# Varying a nanobody against sulfide dehydrogenase

The nanobody covers a patch of loops and short helices on sulfide dehydrogenase from Gammaproteobacteria, where hydrophobic side chains lie among polar groups and exposed backbone. The structures here are computed, not measured, so every effect on binding is a prediction.

Target: MRMIFTLAACAGLMSGPILADELFNQGKDVFQQLAQPSCSICHTLNDAGSSGEIGPKLDDLKPTAEQVANAVTGGVGIMPAFEETLSAEQIKAVAHYVSTASRQ

Starting binder: EVQLVESGGGLVQAGGSLRLSCAASGFGFRIFFTDWYRQAPGKQRVVVASITSDGNTGYSNSVKGRFTISRDNAKNTVYLQMNSLKPEDTAVYYCAANVQLSSGKFRGYWGQGTQVTVSS

Computed backbone of the complex, before any changes:
Amino acid sequence: MRMIFTLAACAGLMSGPILADELFNQGKDVFQQLAQPSCSICHTLNDAGSSGEIGPKLDDLKPTAEQVANAVTGGVGIMPAFEETLSAEQIKAVAHYVSTASRQ
Amino acid sequence: EVQLVESGGGLVQAGGSLRLSCAASGFGFRIFFTDWYRQAPGKQRVVVASITSDGNTGYSNSVKGRFTISRDNAKNTVYLQMNSLKPEDTAVYYCAANVQLSSGKFRGYWGQGTQVTVSS
């Protein structure tokens, strides 16, 4: 009985944040490396260590996940559309990452 | 099917002000982002101001505190109020927007550009 209570508490703590951390980390990888051109070249986002000034500073703009996904999908200005080079899961991941990281 | 048209450019003395407009026209669309870009002679086109559909804004360091981006959803129009203009603000100013079409697809659009010339 004592081991069951301890295992249940540990399992509860480990299962919740792991999923959120994976989407965030996947999105960070898309932002820094997998998107071509790299998001880091054009955008400032402090969590990513990027300082590009060709596009908007994302720490100031604080876009929602929906807004990021739409812009990444369809492009805006000199930002190209990524819908043919990133998967839907990759677009979801980078949208989650940017919206979360810009609000830190 | 969506068109962006800039207006309000012109010649102004240093220290002066101009207000640019970017009017969107067409059918069955929603605007998610609007950016103002500028391209000075011999330079690459770079962003100066951005606004989201829910009103968050961002500015380049070179214009922060002098330029204000705003929107009027009823008119599908975004404005750039440019105060304390300097000769280095001389450029062609372009608006660009990310829109959702009635098909559900997202697309980027550019305006034609409007010239701003700031004399010393």
């Amino acid at each position: 009985m004592r081991m069951i209570f301890t295992l249940a508490a540990c399992a509860g703590l480990m299962s919740g944040p792991i999923l959120a951390d994976e989407l965030f980390n996947q999105g960070k990888d898309v932002f820094q490396q997998l998107a071509q051109p790299s998001c880091s070249i054009c955008h400032t986002l402090n969590d990513a260590g990027s300082s590009g000034e060709i596009g908007p500073k994302l720490d100031d703009l604080k876009p929602t996940a929906e807004q990021v996904a739409n812009a990444v999908t369809g492009g805006v200005g000199i930002m190209p559309a990524f819908e043919e080079t990133l998967s839907a899961e990759q677009i979801k991941a980078v949208a989650h990452y940017v919206s979360t990281a810009s609000r830190q | 099917e969506v068109q962006l048209v800039e207006s309000g450019g012109g010649l102004v003395q240093a220290g002066g002000s101009l207000r640019l407009s970017c009017a969107a026209s067409g059918f069955g669309f929603r605007i998610f982002f609007t950016d103002w870009y500028r391209q000075a002679p011999g330079k690459q086109r770079v962003v100066v101001a951005s606004i989201t559909s829910d009103g968050n804004t961002g500015y380049s360091n070179s214009v922060k505190g002098r330029f204000t981006i705003s929107r009027d959803n009823a008119k599908n129009t975004v404005y750039l109020q440019m105060n304390s203009l300097k000769p280095e603000d001389t450029a062609v100013y372009y608006c660009a927007a990310n829109v959702q079409l009635s098909s559900g697809k997202f697309r980027g659009y550019w305006g034609q550009g409007t010239q701003v010339t700031v004399s010393s």

Numbering runs sequentially along each chain, not by an antibody scheme. Each variant is made from the best design so far, the incumbent, and compared with it. Changed residues always belong to the binder, and the residues they touch to the target.

## A96M

Ala96 in CDR3 only grazes target Val76 and Gly77. What does a longer methionine do here? The change is predicted to impair binding severely, leaving no reliable pose. There is probably too little room beside this target loop.

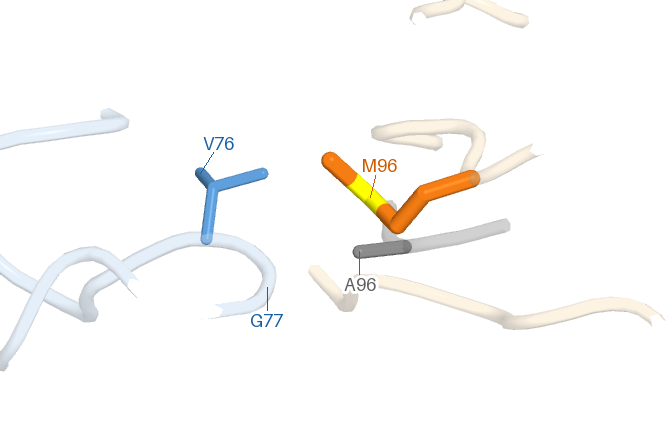
A96M near target Val76 and Gly77, with the old side chain gray, the new one orange and target residues blue. Here and below, any dashes link polar atoms that lie close in one sampled model; the text follows the consensus of the predictions, so the two can differ.

## N56F/N98R

Asn56 in CDR2 hydrogen-bonds to the backbone of target Leu61 and Lys62. Asn98 in CDR3 does likewise with Asn70 and Gly75, and rests on Val76. How do phenylalanine and arginine compare? They are predicted to impair binding sharply, and no convincing complex forms. Arginine may be too long for its niche, though either change could be responsible.

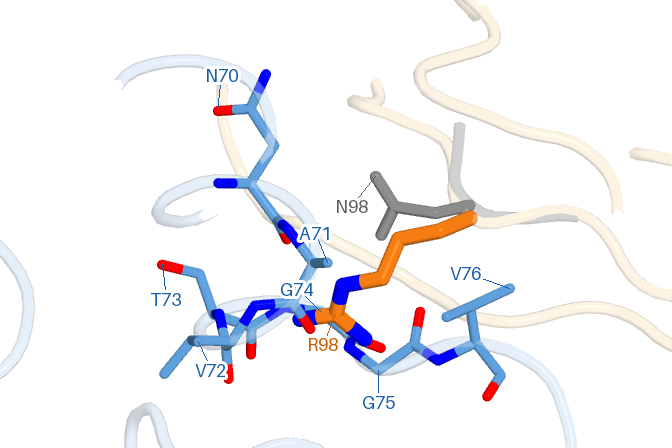
N98R overlaid on the earlier pose, near target Asn70, Gly75 and Val76.

## F33T/G108S

Phe33 in CDR1 lies against target Leu61, Pro63, Gln67 and Ala71, while Gly108 in CDR3 bonds backbone to backbone with Gly74. What follows from shrinking one and enlarging the other? This variant is predicted to impair binding greatly, with no dependable pose. Threonine may be too polar for that patch, or serine may crowd the target loop.

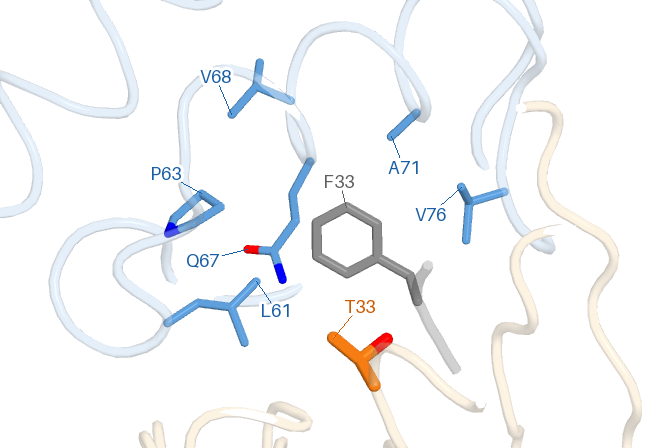
F33T among target Leu61, Pro63, Gln67 and Ala71.

## T52D

Thr52 in CDR2 sits against target Leu61 and Gln67. How does aspartate fare there? It is predicted to impair binding severely, and the binder's placement becomes uncertain. A plausible cause is the cost of stripping water from a charge next to leucine.

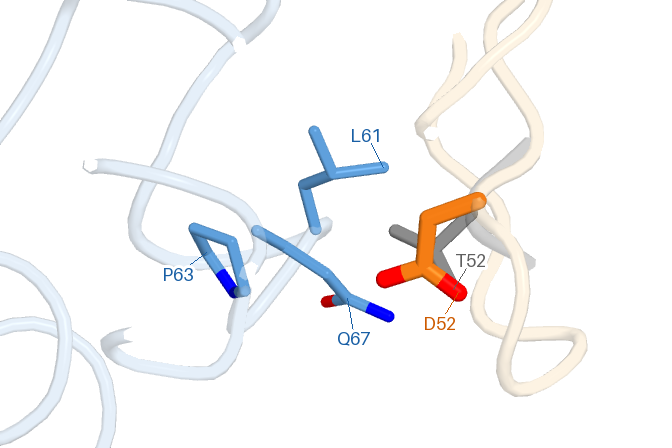
T52D overlaid on the earlier pose, near target Leu61, Pro63 and Gln67.

## F106M

Phe106 in CDR3 leans on Asn70 in a target helix. What if a flexible chain replaces the ring? Methionine is predicted to improve binding, and this variant becomes the incumbent. Met106 keeps the Asn70 contact and reaches Thr73, perhaps because it follows the surface more easily than a rigid ring.

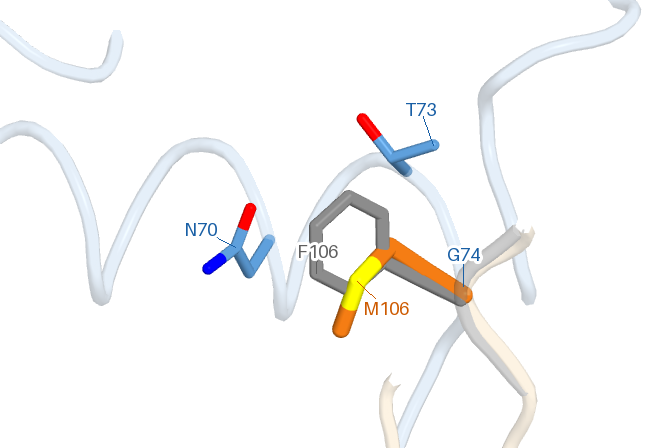
F106M beside target Asn70, Thr73 and Gly74.

## S53Q/D54Q

Ser53 and Asp54 in CDR2 both hydrogen-bond to target Gln67. Can longer glutamines do the same job? The pair is predicted to impair binding and is set aside. Gln54 keeps its bond, but Gln53 merely brushes Gln67, and binder Ser50 loses contact with target Leu61. Short side chains seem better matched to this distance.

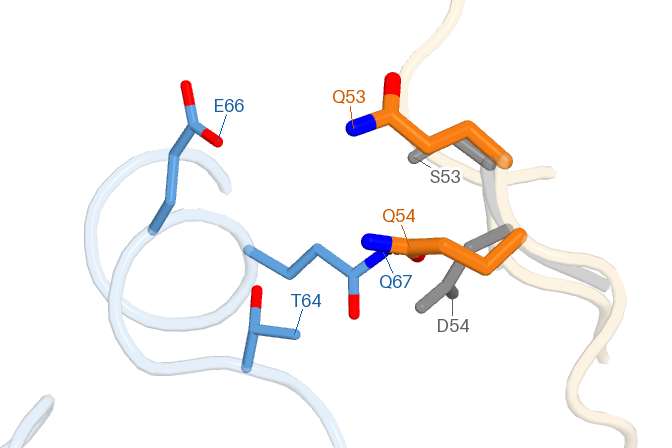
S53Q/D54Q near target Thr64, Glu66 and Gln67.

## F32W/G58S

Phe32 in CDR1 covers Glu66 and Asn70 on the target helix, while Gly58 in CDR2 skims Asp60 and Leu61. What happens when both grow? The changes are predicted to improve binding, and both carry forward. Trp32 adds contact with Gln67. Ser58 bonds to the Lys57 backbone and touches Leu61, which binder Ser50 no longer does. The broader ring, the new bond or both could explain the gain.

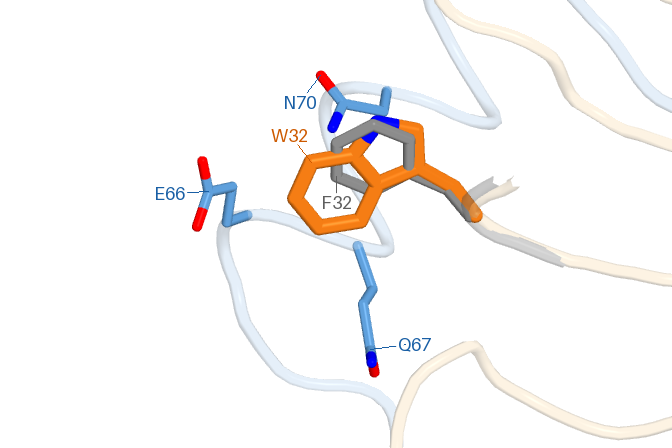
F32W against target Glu66, Gln67 and Asn70.

## N98V/M106W

Asn98 bonds to the target backbone at Asn70 and Gly75, and Met106 touches Asn70 and Thr73. Do valine and tryptophan suit these places? Together they are predicted to impair binding heavily, yielding no trustworthy pose. Valine's side chain cannot form hydrogen bonds, and tryptophan may be too bulky.

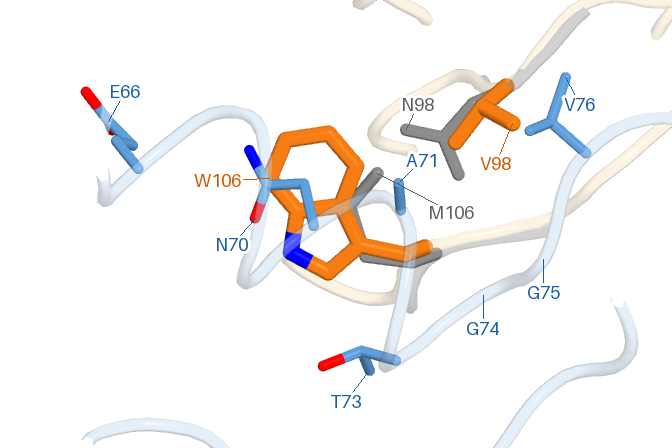
N98V/M106W overlaid on the earlier pose, near target Asn70, Thr73 and Gly75.

## M106S

Met106 spans target Asn70 and Thr73. What difference does a small, polar serine make? Predicted binding is about the same, so methionine stays. Ser106 gives up Thr73 but hydrogen-bonds to Asn70, as does binder Trp32, and binder Tyr37 bonds to the backbone of target Ile78. These bonds may offset the lost packing.

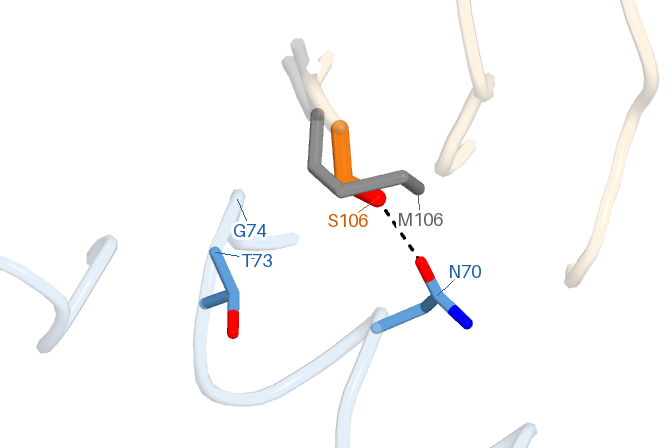
M106S beside target Asn70, Thr73 and Gly74.

## G108E

Gly108 pairs its backbone with that of target Gly74. What does adding a glutamate side chain do? It is predicted to impair binding drastically, with no settled pose. Such a close approach between backbones probably leaves no space for it.

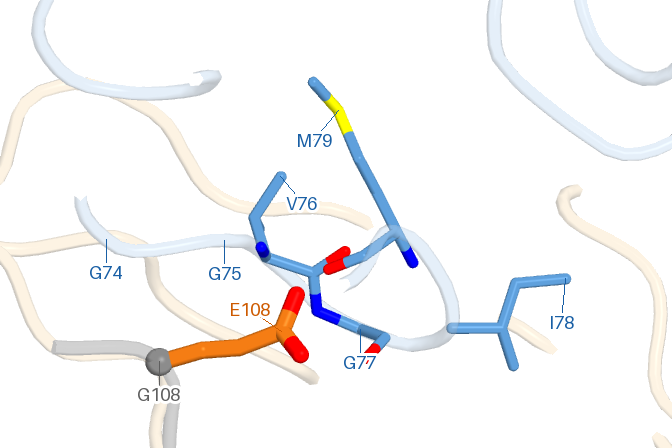
G108E overlaid on the earlier pose, along target Gly74 to Met79.

## Y59D/N98T

Tyr59 in CDR2 lightly touches target Lys57, while Asn98 bonds to Asn70 and Gly75. How do aspartate and threonine serve instead? They are predicted to impair binding strongly. Asp59 makes a backbone hydrogen bond to Lys57 but brings its charge near Asp60. Thr98 retains Gly75 and Val76 but loses the Asn70 bond, and binder Phe33 leaves target Leu61 and Pro63. Repulsion and lost contacts may both contribute.

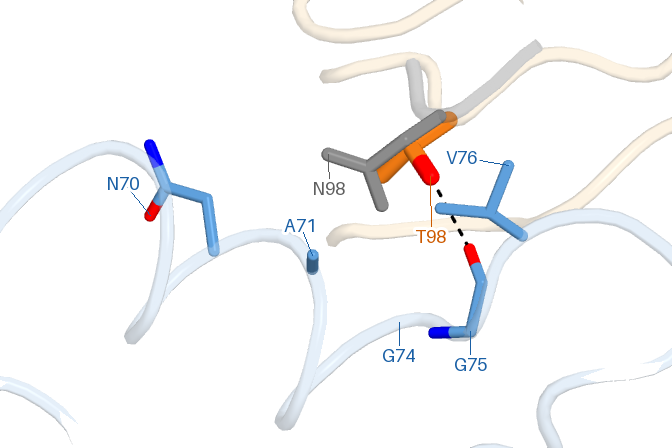
N98T near target Asn70, Gly75 and Val76.

## T57H/M106V

Thr57 in CDR2 hardly reaches target Asp60 and Leu61, and Met106 lies on Asn70 and Thr73. What do histidine and valine bring? The pair is predicted to improve binding and joins the incumbent. His57 stays peripheral, while Val106 touches Asn70 and Gly74. Binder Tyr37 gains a bond to the backbone of target Ile78, and binder Ser58 loses its bond to Lys57. Compact valine may fit better, but its effect is not isolated.

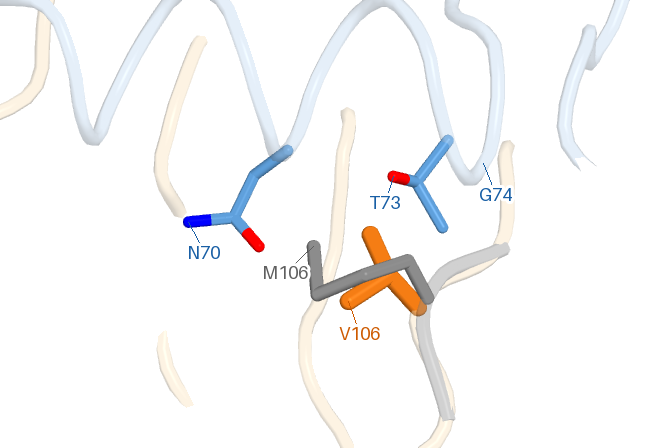
M106V beside target Asn70, Thr73 and Gly74.

## S50A/N98Q

Ser50 in CDR2 touches target Pro56, and Asn98 bridges Asn70 and Gly75. What comes of removing a hydroxyl and lengthening an amide? The variant is predicted to impair binding severely and has no credible pose. Glutamine may overshoot asparagine's backbone partners, although alanine could share the blame.

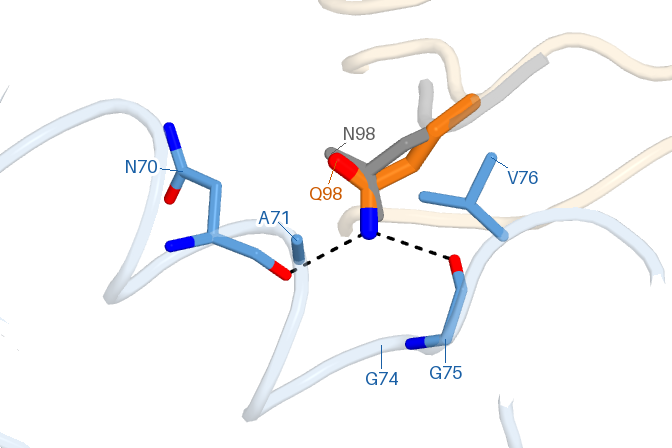
N98Q near target Asn70, Gly75 and Val76.

## F33L/H57M

Phe33 contacts target Leu61, Pro63, Gln67 and Ala71, while His57 grazes Asp60 and Leu61. Where do leucine and methionine leave the design? They are predicted to improve binding, and both are kept. Leu33 trades the ring's contacts for Val76, and Met57 remains marginal. Binder Val47 regains target Pro56 and binder Ser58 its Lys57 bond, while binder Tyr37 loses its Ile78 bond. These contacts do not clearly explain the gain.

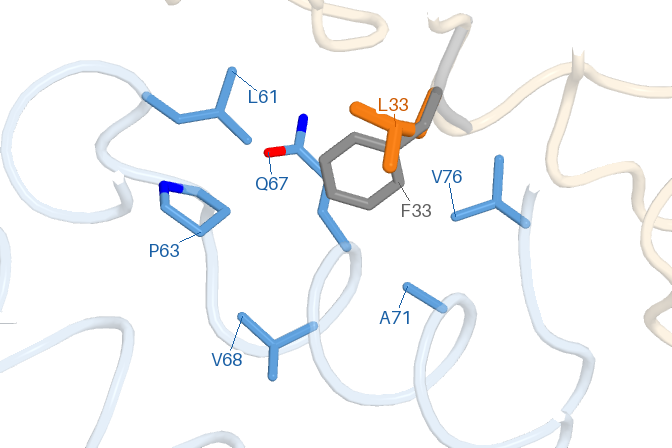
F33L among target Leu61, Pro63, Ala71 and Val76.

## W32Y/V106W

Trp32 rests on target Glu66 and Asn70, and Val106 on Asn70 and Gly74. What if the largest ring moves from one position to the other, with tyrosine left at 32? This is predicted to impair binding greatly, and no clear pose emerges. Crowding at 106 is plausible, since the other Trp106 variant also fares badly, but neither tests it alone.

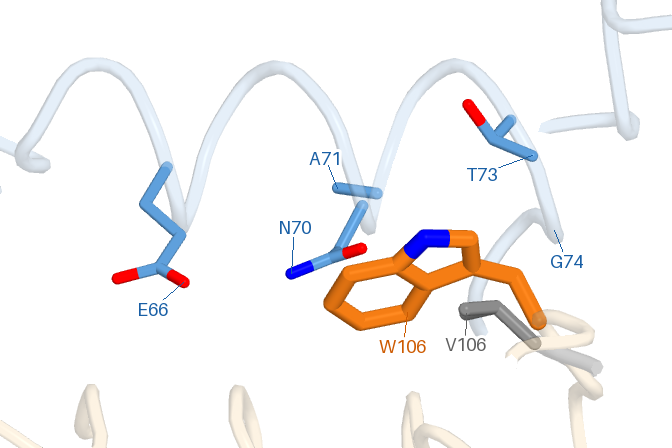
V106W overlaid on the earlier pose, near target Asn70, Thr73 and Gly74.

## G108L

Gly108 still holds the backbone of target Gly74. Does uncharged leucine behave differently from glutamate? It too is predicted to impair binding drastically, without a reliable pose. That points to size or backbone geometry more than charge.

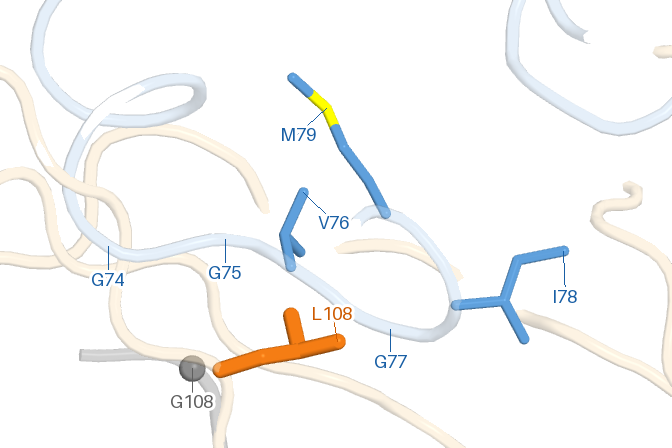
G108L overlaid on the earlier pose, along target Gly74 to Met79.

## N56M/V106N

Asn56 bonds to the backbone of target Leu61 and Lys62, and Val106 touches Asn70 and Gly74. What if they exchange polar and hydrophobic character? The changes are predicted to impair binding sharply. The binder adopts a different pose, with Met56 on Ile54 and Asn106 on Pro37 and Pro80. Which change drives the shift is unclear.

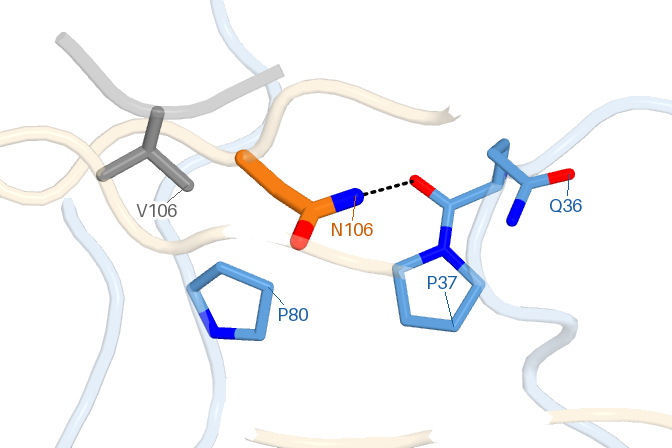
V106N near target Gln36, Pro37 and Pro80, with the old binder overlaid on the new pose.

## N56G

Asn56 reaches the target backbone at Leu61 and Lys62. What happens without its side chain? Predicted binding is essentially unchanged, and the incumbent stays. Gly56 only brushes Leu61. Binder Tyr37 gains a bond to target Ile78, and binder Tyr59 loses a backbone bond to target Lys57. The asparagine's bonds appear dispensable, perhaps because water can replace them.

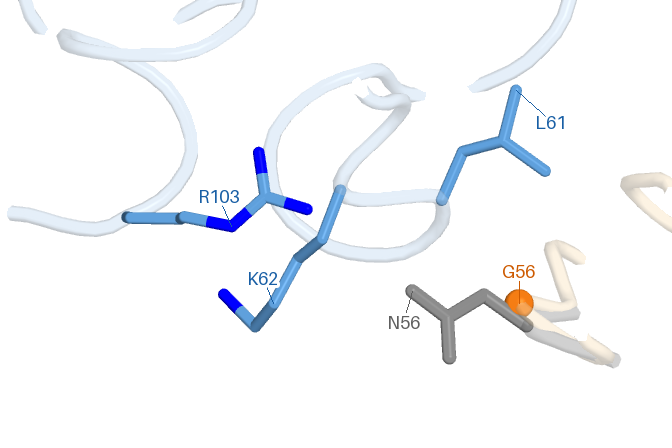
N56G near target Leu61, Lys62 and Arg103.

## T52I/S53G

Thr52 nestles against target Leu61 and Gln67, and Ser53 bonds to Gln67. How do isoleucine and glycine perform? They are predicted to impair binding heavily. Ile52 keeps the same partners, but Gly53 scarcely meets Gln67, and binder Asp54 and Asn56 lose their bonds to target Gln67 and Lys62, respectively. Extra bulk or a looser loop may disturb the polar network.

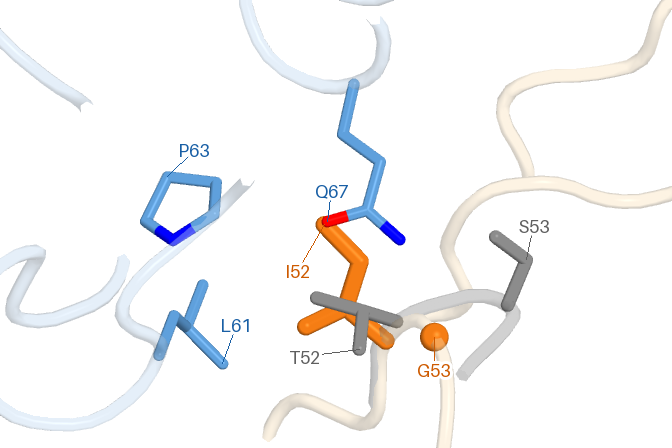
T52I/S53G near target Leu61, Pro63 and Gln67.

## What this target wants

The best design overall is the F33L/H57M variant, which carries F32W/F33L/T57M/G58S/F106V relative to the start. Together these changes are predicted to improve binding greatly.

Final binder: EVQLVESGGGLVQAGGSLRLSCAASGFGFRIWLTDWYRQAPGKQRVVVASITSDGNMSYSNSVKGRFTISRDNAKNTVYLQMNSLKPEDTAVYYCAANVQLSSGKVRGYWGQGTQVTVSS

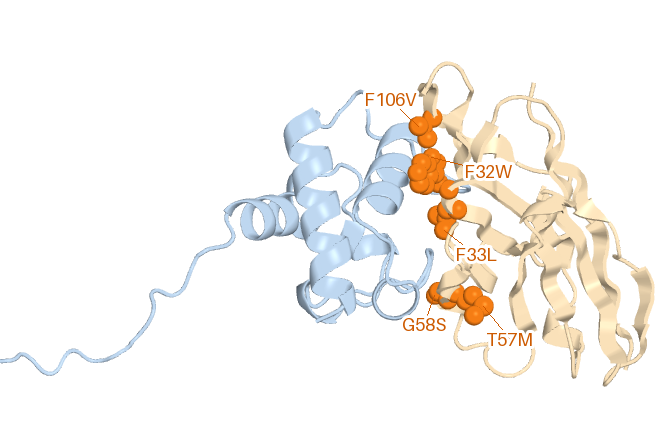
The final complex, with the target pale blue, the binder pale orange and side chains that differ from the start as orange spheres.

The predictions favor a close fit between CDR3 and the target's Asn70 to Gly77 stretch: small Ala96, Asn98 for backbone hydrogen bonds, and Gly108 with no side chain. In CDR2 they favor Thr52, Ser53 and Asp54, short polar residues around target Gln67. The binder's framework adds Tyr37 and Trp110 on target Gly77 and Ile78, Val47 on target Ile54 to Pro56, and a salt bridge from Lys64 to target Asp60, though no variant tests these.

Binder Trp32 on the target helix, hydrophobic Leu33 and hydrogen-bonding Ser58 are also favored, each as part of a paired change. Position 106 accepts methionine, serine or valine, 56 tolerates glycine, and 57 makes little contact. The models argue against added bulk at 96 or 108, replacing Asn98, a negative charge at 52 or near target Asp60, and probably large rings at 106.